The starting design is a 92-residue, largely helical minibinder that finds no settled position on its target, a ComF/gntX family protein from Kingella.

Target sequence: MSPLPELLHRWKHLRQTAYHSVFTWLMQHNPPAWLPECDADCVLAMPISRQRRLLRGFNQCDELANWITQRYTIPVLPSKNVIRRHKVAQSTLNRAERQQNIQGIFLPTESVKNRKILIVDDICTTKSTISELASSLHQSGATAVYAWVVACN

Starting binder sequence: MSETERLLKEAEEAIDKIIDDPENEEAIVKLYSALSKLPKEALQNFVKEQIKRILSLKDKSDEEKREIIMNLMIVVPMIFMDRGEPLGIKLN

A model of the two together, with the target as the first chain:
Amino acid sequence: MSPLPELLHRWKHLRQTAYHSVFTWLMQHNPPAWLPECDADCVLAMPISRQRRLLRGFNQCDELANWITQRYTIPVLPSKNVIRRHKVAQSTLNRAERQQNIQGIFLPTESVKNRKILIVDDICTTKSTISELASSLHQSGATAVYAWVVACN
Amino acid sequence: MSETERLLKEAEEAIDKIIDDPENEEAIVKLYSALSKLPKEALQNFVKEQIKRILSLKDKSDEEKREIIMNLMIVVPMIFMDRGEPLGIKLN
């Protein structure tokens, strides 16, 4: 057992670098059962809003998409090619405004016509977000949408 | 109460504090201390059940849940490295 000050030092260091290691380890050891039958031709990390990208500087799920690309030789569809509206604005809206803002959370900026897309996300807290992204991709011409959620309830 | 049951209770109390404050260093130390004394199977089952519980929290955003899970998951590899054991946690 490490001494207490060294334990906290190790924990703080691992927090800065552990995302990739933790989630790719989970992906390697618990892939979806359907993955061998998946005929996706590109992988898309769950997009983050522009506001969150500016605050964080990056989309952490892009690392998961890159891992899939290297492991399974599936090209990436950059997550920045799908605009995601910031959810906080909806929480400040009254009832009537919320009704008007339900549609169109995700907007692909480039054609996905005839694409078969594998979405990757790190955790699943609601399935409605994945369904909304899948619907927007289908409306933009995707012919199949799959979702790999690494830690799901 | 068995020793394993006591350790699991202490670990869950530490996780409750981490849910309230993901940077609570005292809670991280207590979590490590309790989990490091568990048999491997009890540790693995506990982590699996706690991830499910955290994902089910209705008052937390996706970002908050991710931070809590990350803090929990960092402690587990630290324990296996200190034991000299391979990491063997399955989720889902």

All structures and outcomes here are computed predictions, plausible but untested by experiment. Every substitution is in the binder, and each trial builds on, and is compared with, the best design so far.

## Trial 1: Y32F and E67M

What happens when Y32F removes a hydroxyl from helix 2 and E67M removes a negative charge from helix 4?

Result: The pair is predicted to be harmless, but brings no gain. The binder's placement is too uncertain, before and after, to assign contacts.

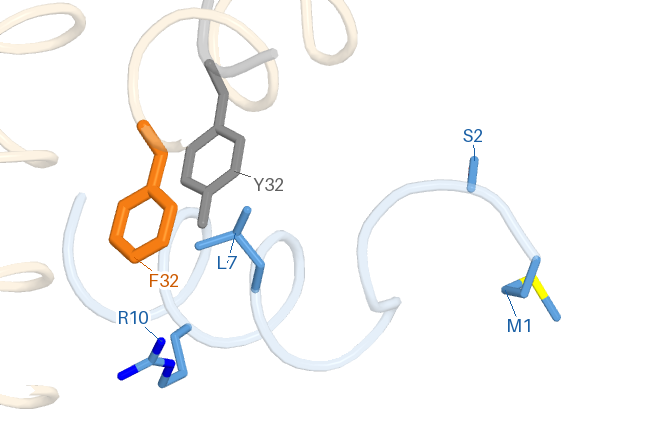
Y32F near target M1, S2, L7 and R10, with the old side chain in gray, the new one in orange and target residues in blue. Here and below, any dashes link polar atoms that lie close in one sampled model; some don't hold up in repeat predictions, and the text doesn't count them.

## Trial 2: E23Y and E25V

What comes of replacing two glutamates, with aromatic E23Y in a loop and nonpolar E25V in helix 2?

Result: Predicted binding stays about the same, and the added hydrophobic surface yields no definite interface.

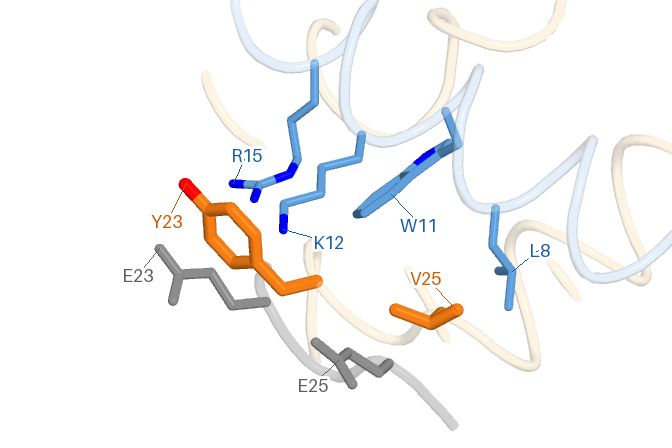
E23Y and E25V with target L8, W11, K12 and R15.

## Trial 3: I28N and L55Y

How does the design fare when I28N puts a polar amide in helix 2 and L55Y a bulky ring in helix 3?

Result: It underperforms in silico. There are no reliable contacts to explain why.

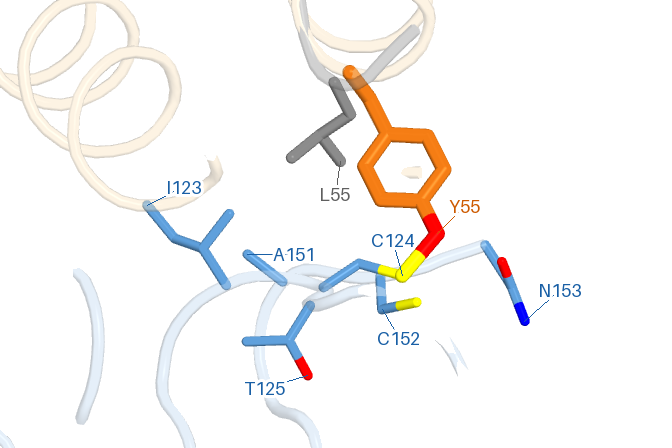
L55Y near target I123 to T125 and A151 to N153.

## Trial 4: L87K

Does it matter if L87K turns a loop leucine into a positively charged lysine?

Result: The substitution is computed to be neutral, and the binder remains unsettled.

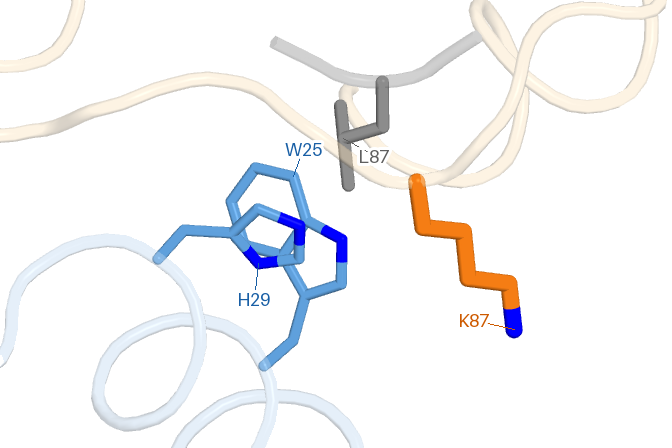
L87K beside target W25 and H29.

## Trial 5: E63R

What does E63R do by reversing a charge on helix 4?

Result: The variant roughly matches the starting design in silico, again without a clear docking position.

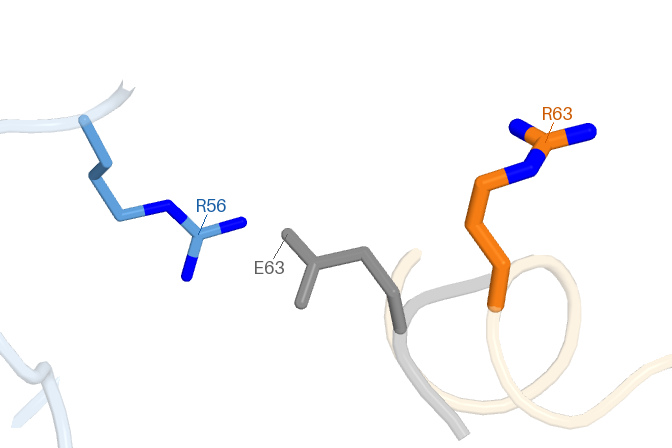
E63R beside target R56.

## Trial 6: N24D and L87I

What follows from two conservative loop substitutions, N24D adding a charge and L87I moving a branch point?

Result: Predicted binding hardly changes, and the placement stays uncertain.

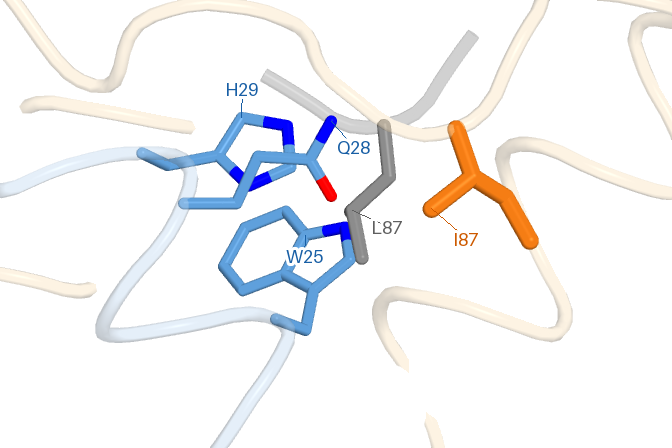
L87I with target W25, Q28 and H29, the old binder overlaid on the new pose.

## Trial 7: P22I and E23W

What if P22I and E23W replace a loop's rigid proline and acidic glutamate with large hydrophobic residues?

Result: Together they are computed to be neutral. No dependable interface emerges.

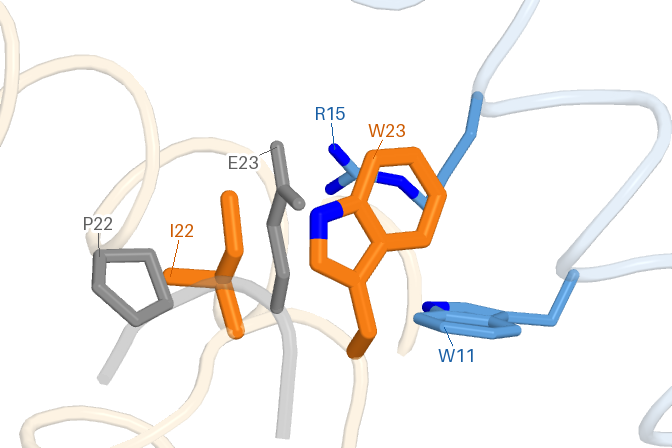
P22I and E23W with target W11 and R15.

## Trial 8: M78W

How does M78W, exchanging a flexible methionine for a broad indole on helix 4, affect the design?

Result: It is predicted to be harmless but leaves the placement unresolved. The starting design is still the best design so far.

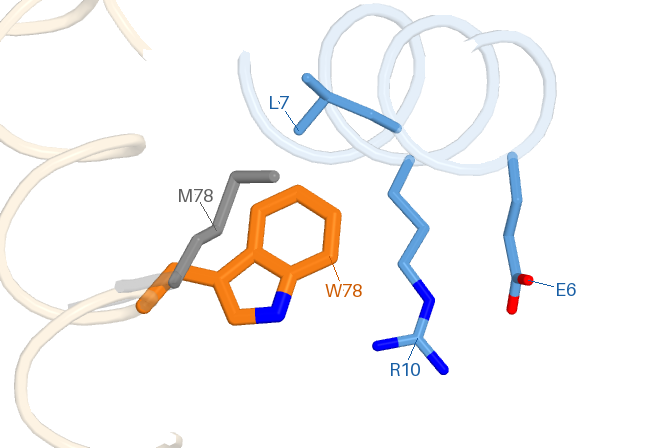
M78W with target E6, L7 and R10, the old binder overlaid on the new pose.

## Trial 9: P77R

Binder P77 lies within helix 4 and has no assignable partner. What happens with P77R?

Result: The design is predicted to bind far better, and P77R is carried forward. The binder now takes a definite position, with R77 lying against target W25.

Proline lacks the backbone NH needed for helical hydrogen bonding, so removing it probably steadies helix 4. Arginine's long chain and flat, charged tip also suit a tryptophan ring. Either effect, or both, could account for the gain.

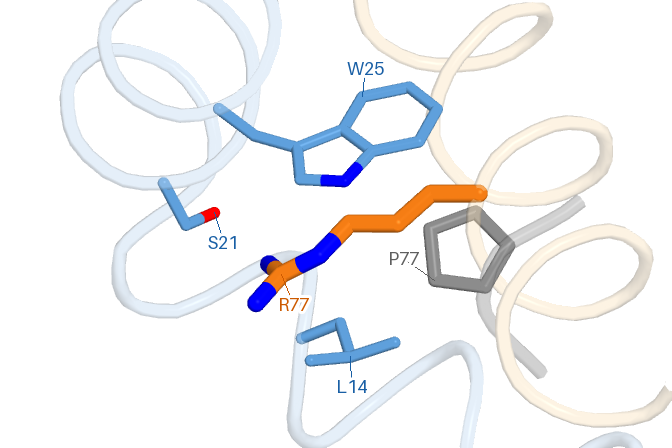
P77R with target L14, S21 and W25.

## Trial 10: L55A and I89L

Binder L55 in helix 3 nestles among target I123, A151, C152 and N153, while loop residue I89 makes a backbone hydrogen bond to target N30. What do L55A and I89L do?

Result: The pair is predicted to be harmful. A55 only grazes target C124, A151 and C152, and L89 rests on target W25 instead of bonding to N30. Hydrogen bonds from binder S56 to target N153 and binder L91 to target C152 also disappear. Alanine is probably too short to fill this patch, though I89L may share the blame.

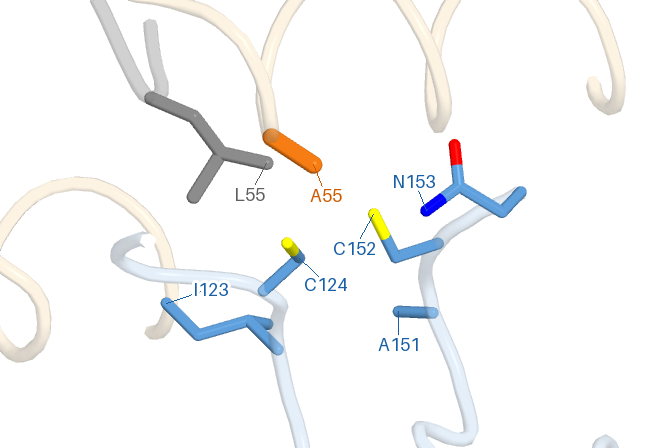
L55A with target I123, C124 and A151 to N153.

## Trial 11: I28M and K90I

Binder I28 in helix 2 leans on target W11, and loop residue K90 just reaches target N30. How do I28M and K90I fare?

Result: The variant outperforms the best design so far in silico, and both substitutions are kept. M28 touches target L8 as well as W11. I90 meets target L26 and forms a backbone hydrogen bond to target N30, while binder I89 loses its own. Binder M73 and V76 also gain contact with target W25. Better coverage of nonpolar surface is a likely reason, but neither substitution is tested alone.

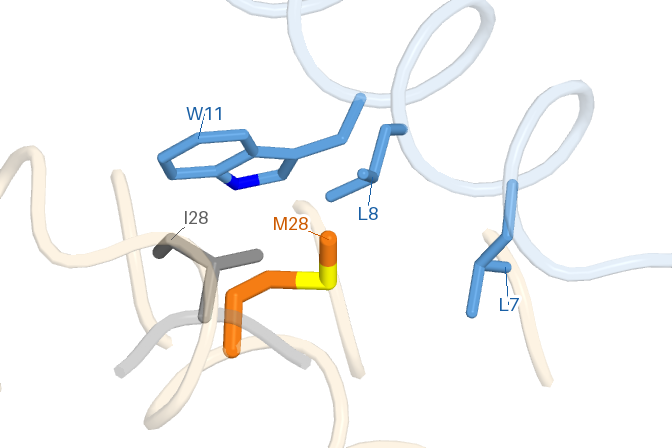
I28M with target L7, L8 and W11.

## Trial 12: D62T and R66L

On helix 4, D62 brushes target I123 and T125. Binder R66 lies against target Y19 and F23 and forms a salt bridge with D122, though it sits near the target's positive R52. What is the effect of D62T with R66L?

Result: The combination is computed to be unfavorable. Both new residues contact target I123, and L66 retains the aromatic partners. However, the salt bridge is gone, as are backbone hydrogen bonds from binder G88 and L91 to target N30. The extra nonpolar contact seemingly fails to repay these polar losses.

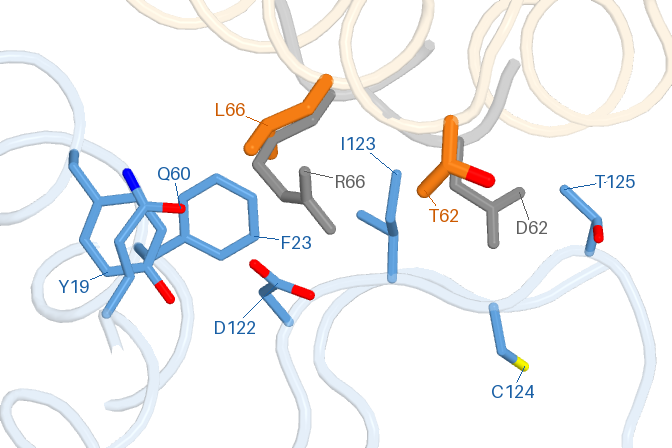
D62T and R66L with target residues including Y19, F23, D122 and I123.

## Trial 13: F80I and L87V

Binder F80 in helix 4 and L87 in a loop both rest on target W25, and L87 also meets target H29. What if F80I and L87V shrink them?

Result: Predicted binding is far worse. I80 still touches target W25, but V87 only skims target S21, and the binder shifts. Despite new contacts elsewhere, binder R66 leaves target Y19 and F23, and binder E63 loses its salt bridge to target R56. The smaller pair may no longer hold the binder in register around W25.

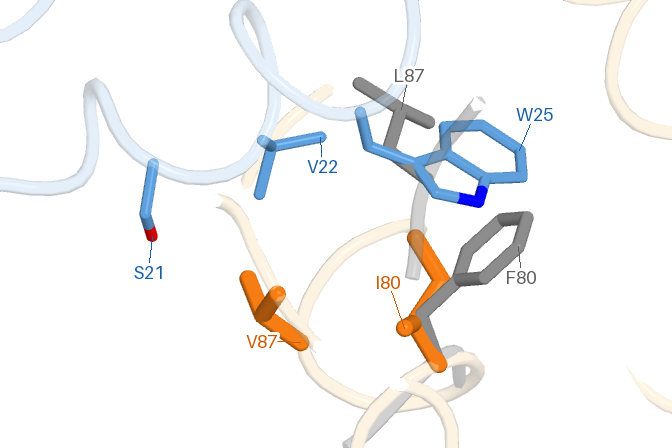
F80I and L87V with target S21, V22 and W25, the old binder overlaid on the new pose.

## Trial 14: M28G and L91M

Binder M28 contacts target L8 and W11. Loop residue L91 touches target L26, N30 and V150, and its backbone bonds to N30. What do M28G and L91M change?

Result: The pair is predicted to be harmless, but is not adopted. G28 scarcely reaches target W11, while M91 keeps the hydrogen bond and lies against target N30 and A151. The M28 side chain appears dispensable, unless L91M offsets its loss.

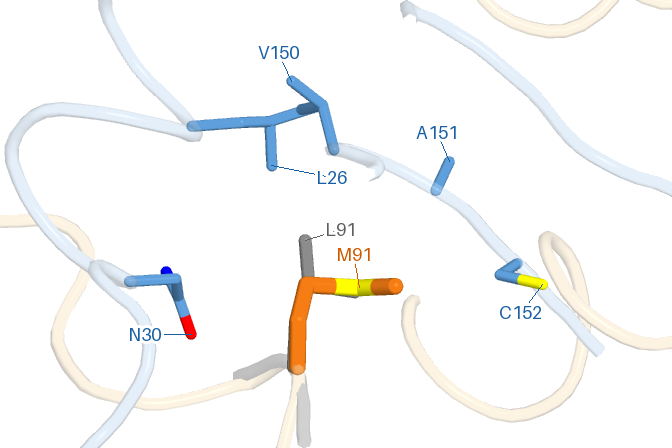
L91M with target L26, N30 and V150 to C152.

## Trial 15: I51V

Binder I51 in helix 3 makes glancing contact with target A151. Does trimming a carbon with I51V matter?

Result: The two designs are about level in silico, so I51 stays. Valine makes the same faint contact, suggesting a peripheral position, and gains and losses elsewhere seem to balance.

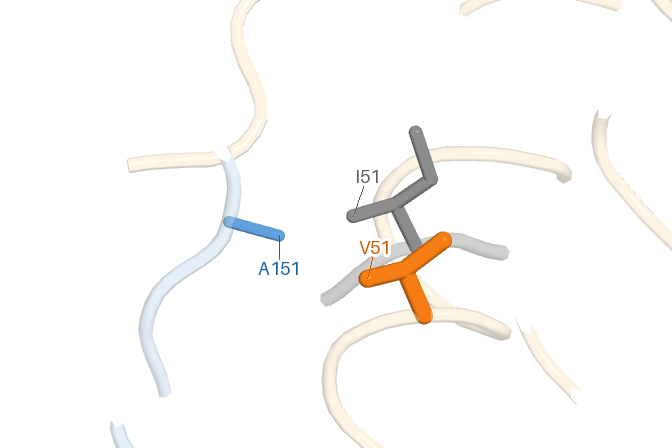
I51V beside target A151.

## Trial 16: E25P and M81E

Binder E25 in helix 2 touches target L8 and W11 and forms a salt bridge with target K12. On helix 4, M81 grazes target R10. What comes of E25P and M81E?

Result: The pair is predicted to be helpful and is carried forward. P25 keeps only the target W11 contact, and E81 lightly brushes target R10 and W25. Elsewhere, binder E23 meets target R15, binder M70 meets target V22, and the M78 backbone bonds to target R10, although some nonpolar contacts are lost.

The direct contacts do not explain the gain. Proline may suit the start of helix 2, where its missing NH costs little, and glutamate may complement the positive target R10.

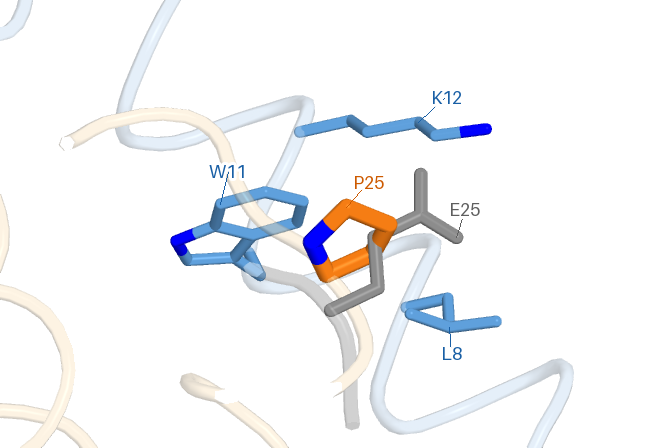
E25P with target L8, W11 and K12.

## Trial 17: E23R and E63Y

Salt bridges link binder E23 to target R15, and binder E63 to target R52 and R56. How does the design respond to E23R and E63Y?

Result: Predicted binding is about the same, and neither is kept. R23 still touches target R15 despite their like charges, and Y63 hardly reaches target R56. The lost bridges may contribute little, though a regained contact between binder I74 and target W11 could compensate.

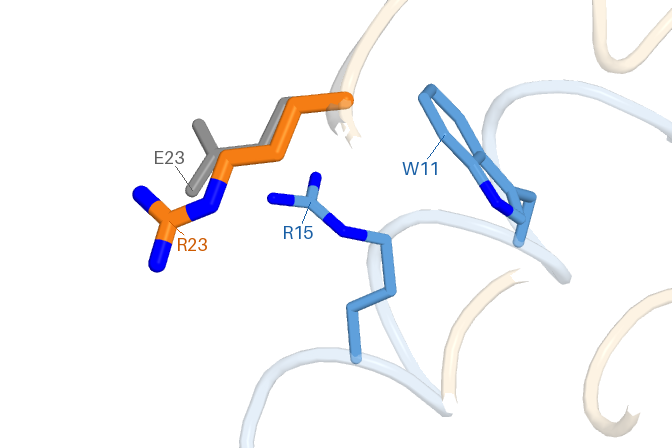
E23R with target W11 and R15.

## Trial 18: E63G

What if E63G alone removes the helix 4 side chain that pairs with target R52 and R56?

Result: The substitution is computed to be neutral, and E63 stays. G63 has no lasting target contact, so these salt bridges appear optional, perhaps because water competes for the charges.

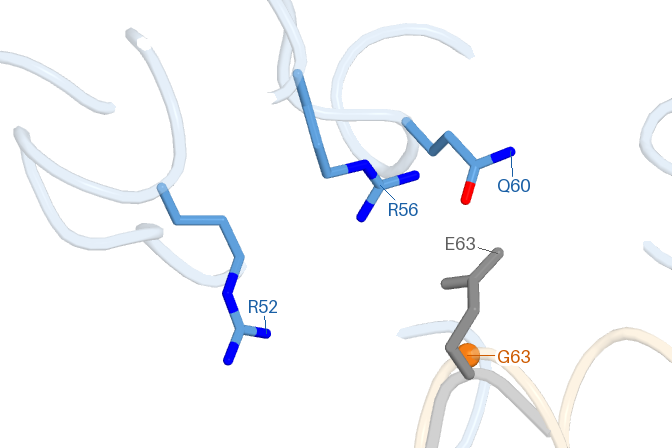
E63G with target R52, R56 and Q60.

## What the target wants

The best design overall carries E25P, I28M, P77R, M81E and K90I. It has a well-defined modelled interface and is predicted to bind far better than the start.

Final binder sequence: MSETERLLKEAEEAIDKIIDDPENPEAMVKLYSALSKLPKEALQNFVKEQIKRILSLKDKSDEEKREIIMNLMIVVRMIFEDRGEPLGIILN

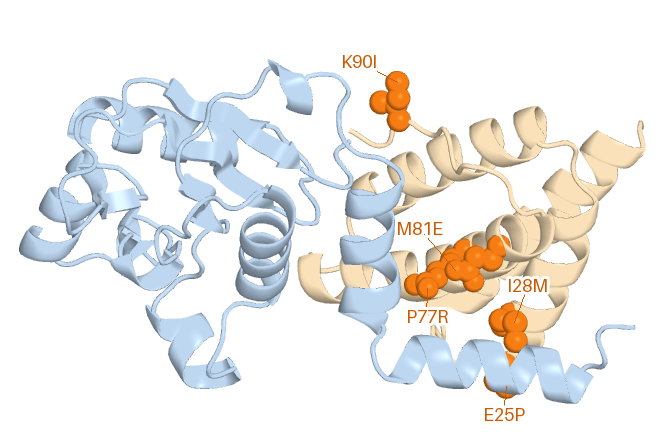
The final complex, with the target pale blue, the binder pale orange and side chains that differ from the start as orange spheres.

The predictions favor an interface built around binder helix 4, with arginine at 77 against target L14 and W25 and hydrogen bonded to the S21 backbone. Nonpolar binder M70, M73, I74 and M78 cover the target's helical surface from L7 to L26. Binder R66 combines contact with target Y19 and F23 with a salt bridge to D122.

Around this core, the predictions favor leucine at binder 55 for the patch around target I123 and A151, and nonpolar binder P25 and M28 beside target W11. In the binder's tail, L87 and L91 cover target W25 and L26, while the backbone bonds to target N30 and C152.

They disfavor proline at binder 77 and, on the evidence of paired substitutions only, alanine or tyrosine at 55, leucine at 66, and shrinking 80 and 87 together. The salt bridges from binder 23 and 63 appear to matter much less.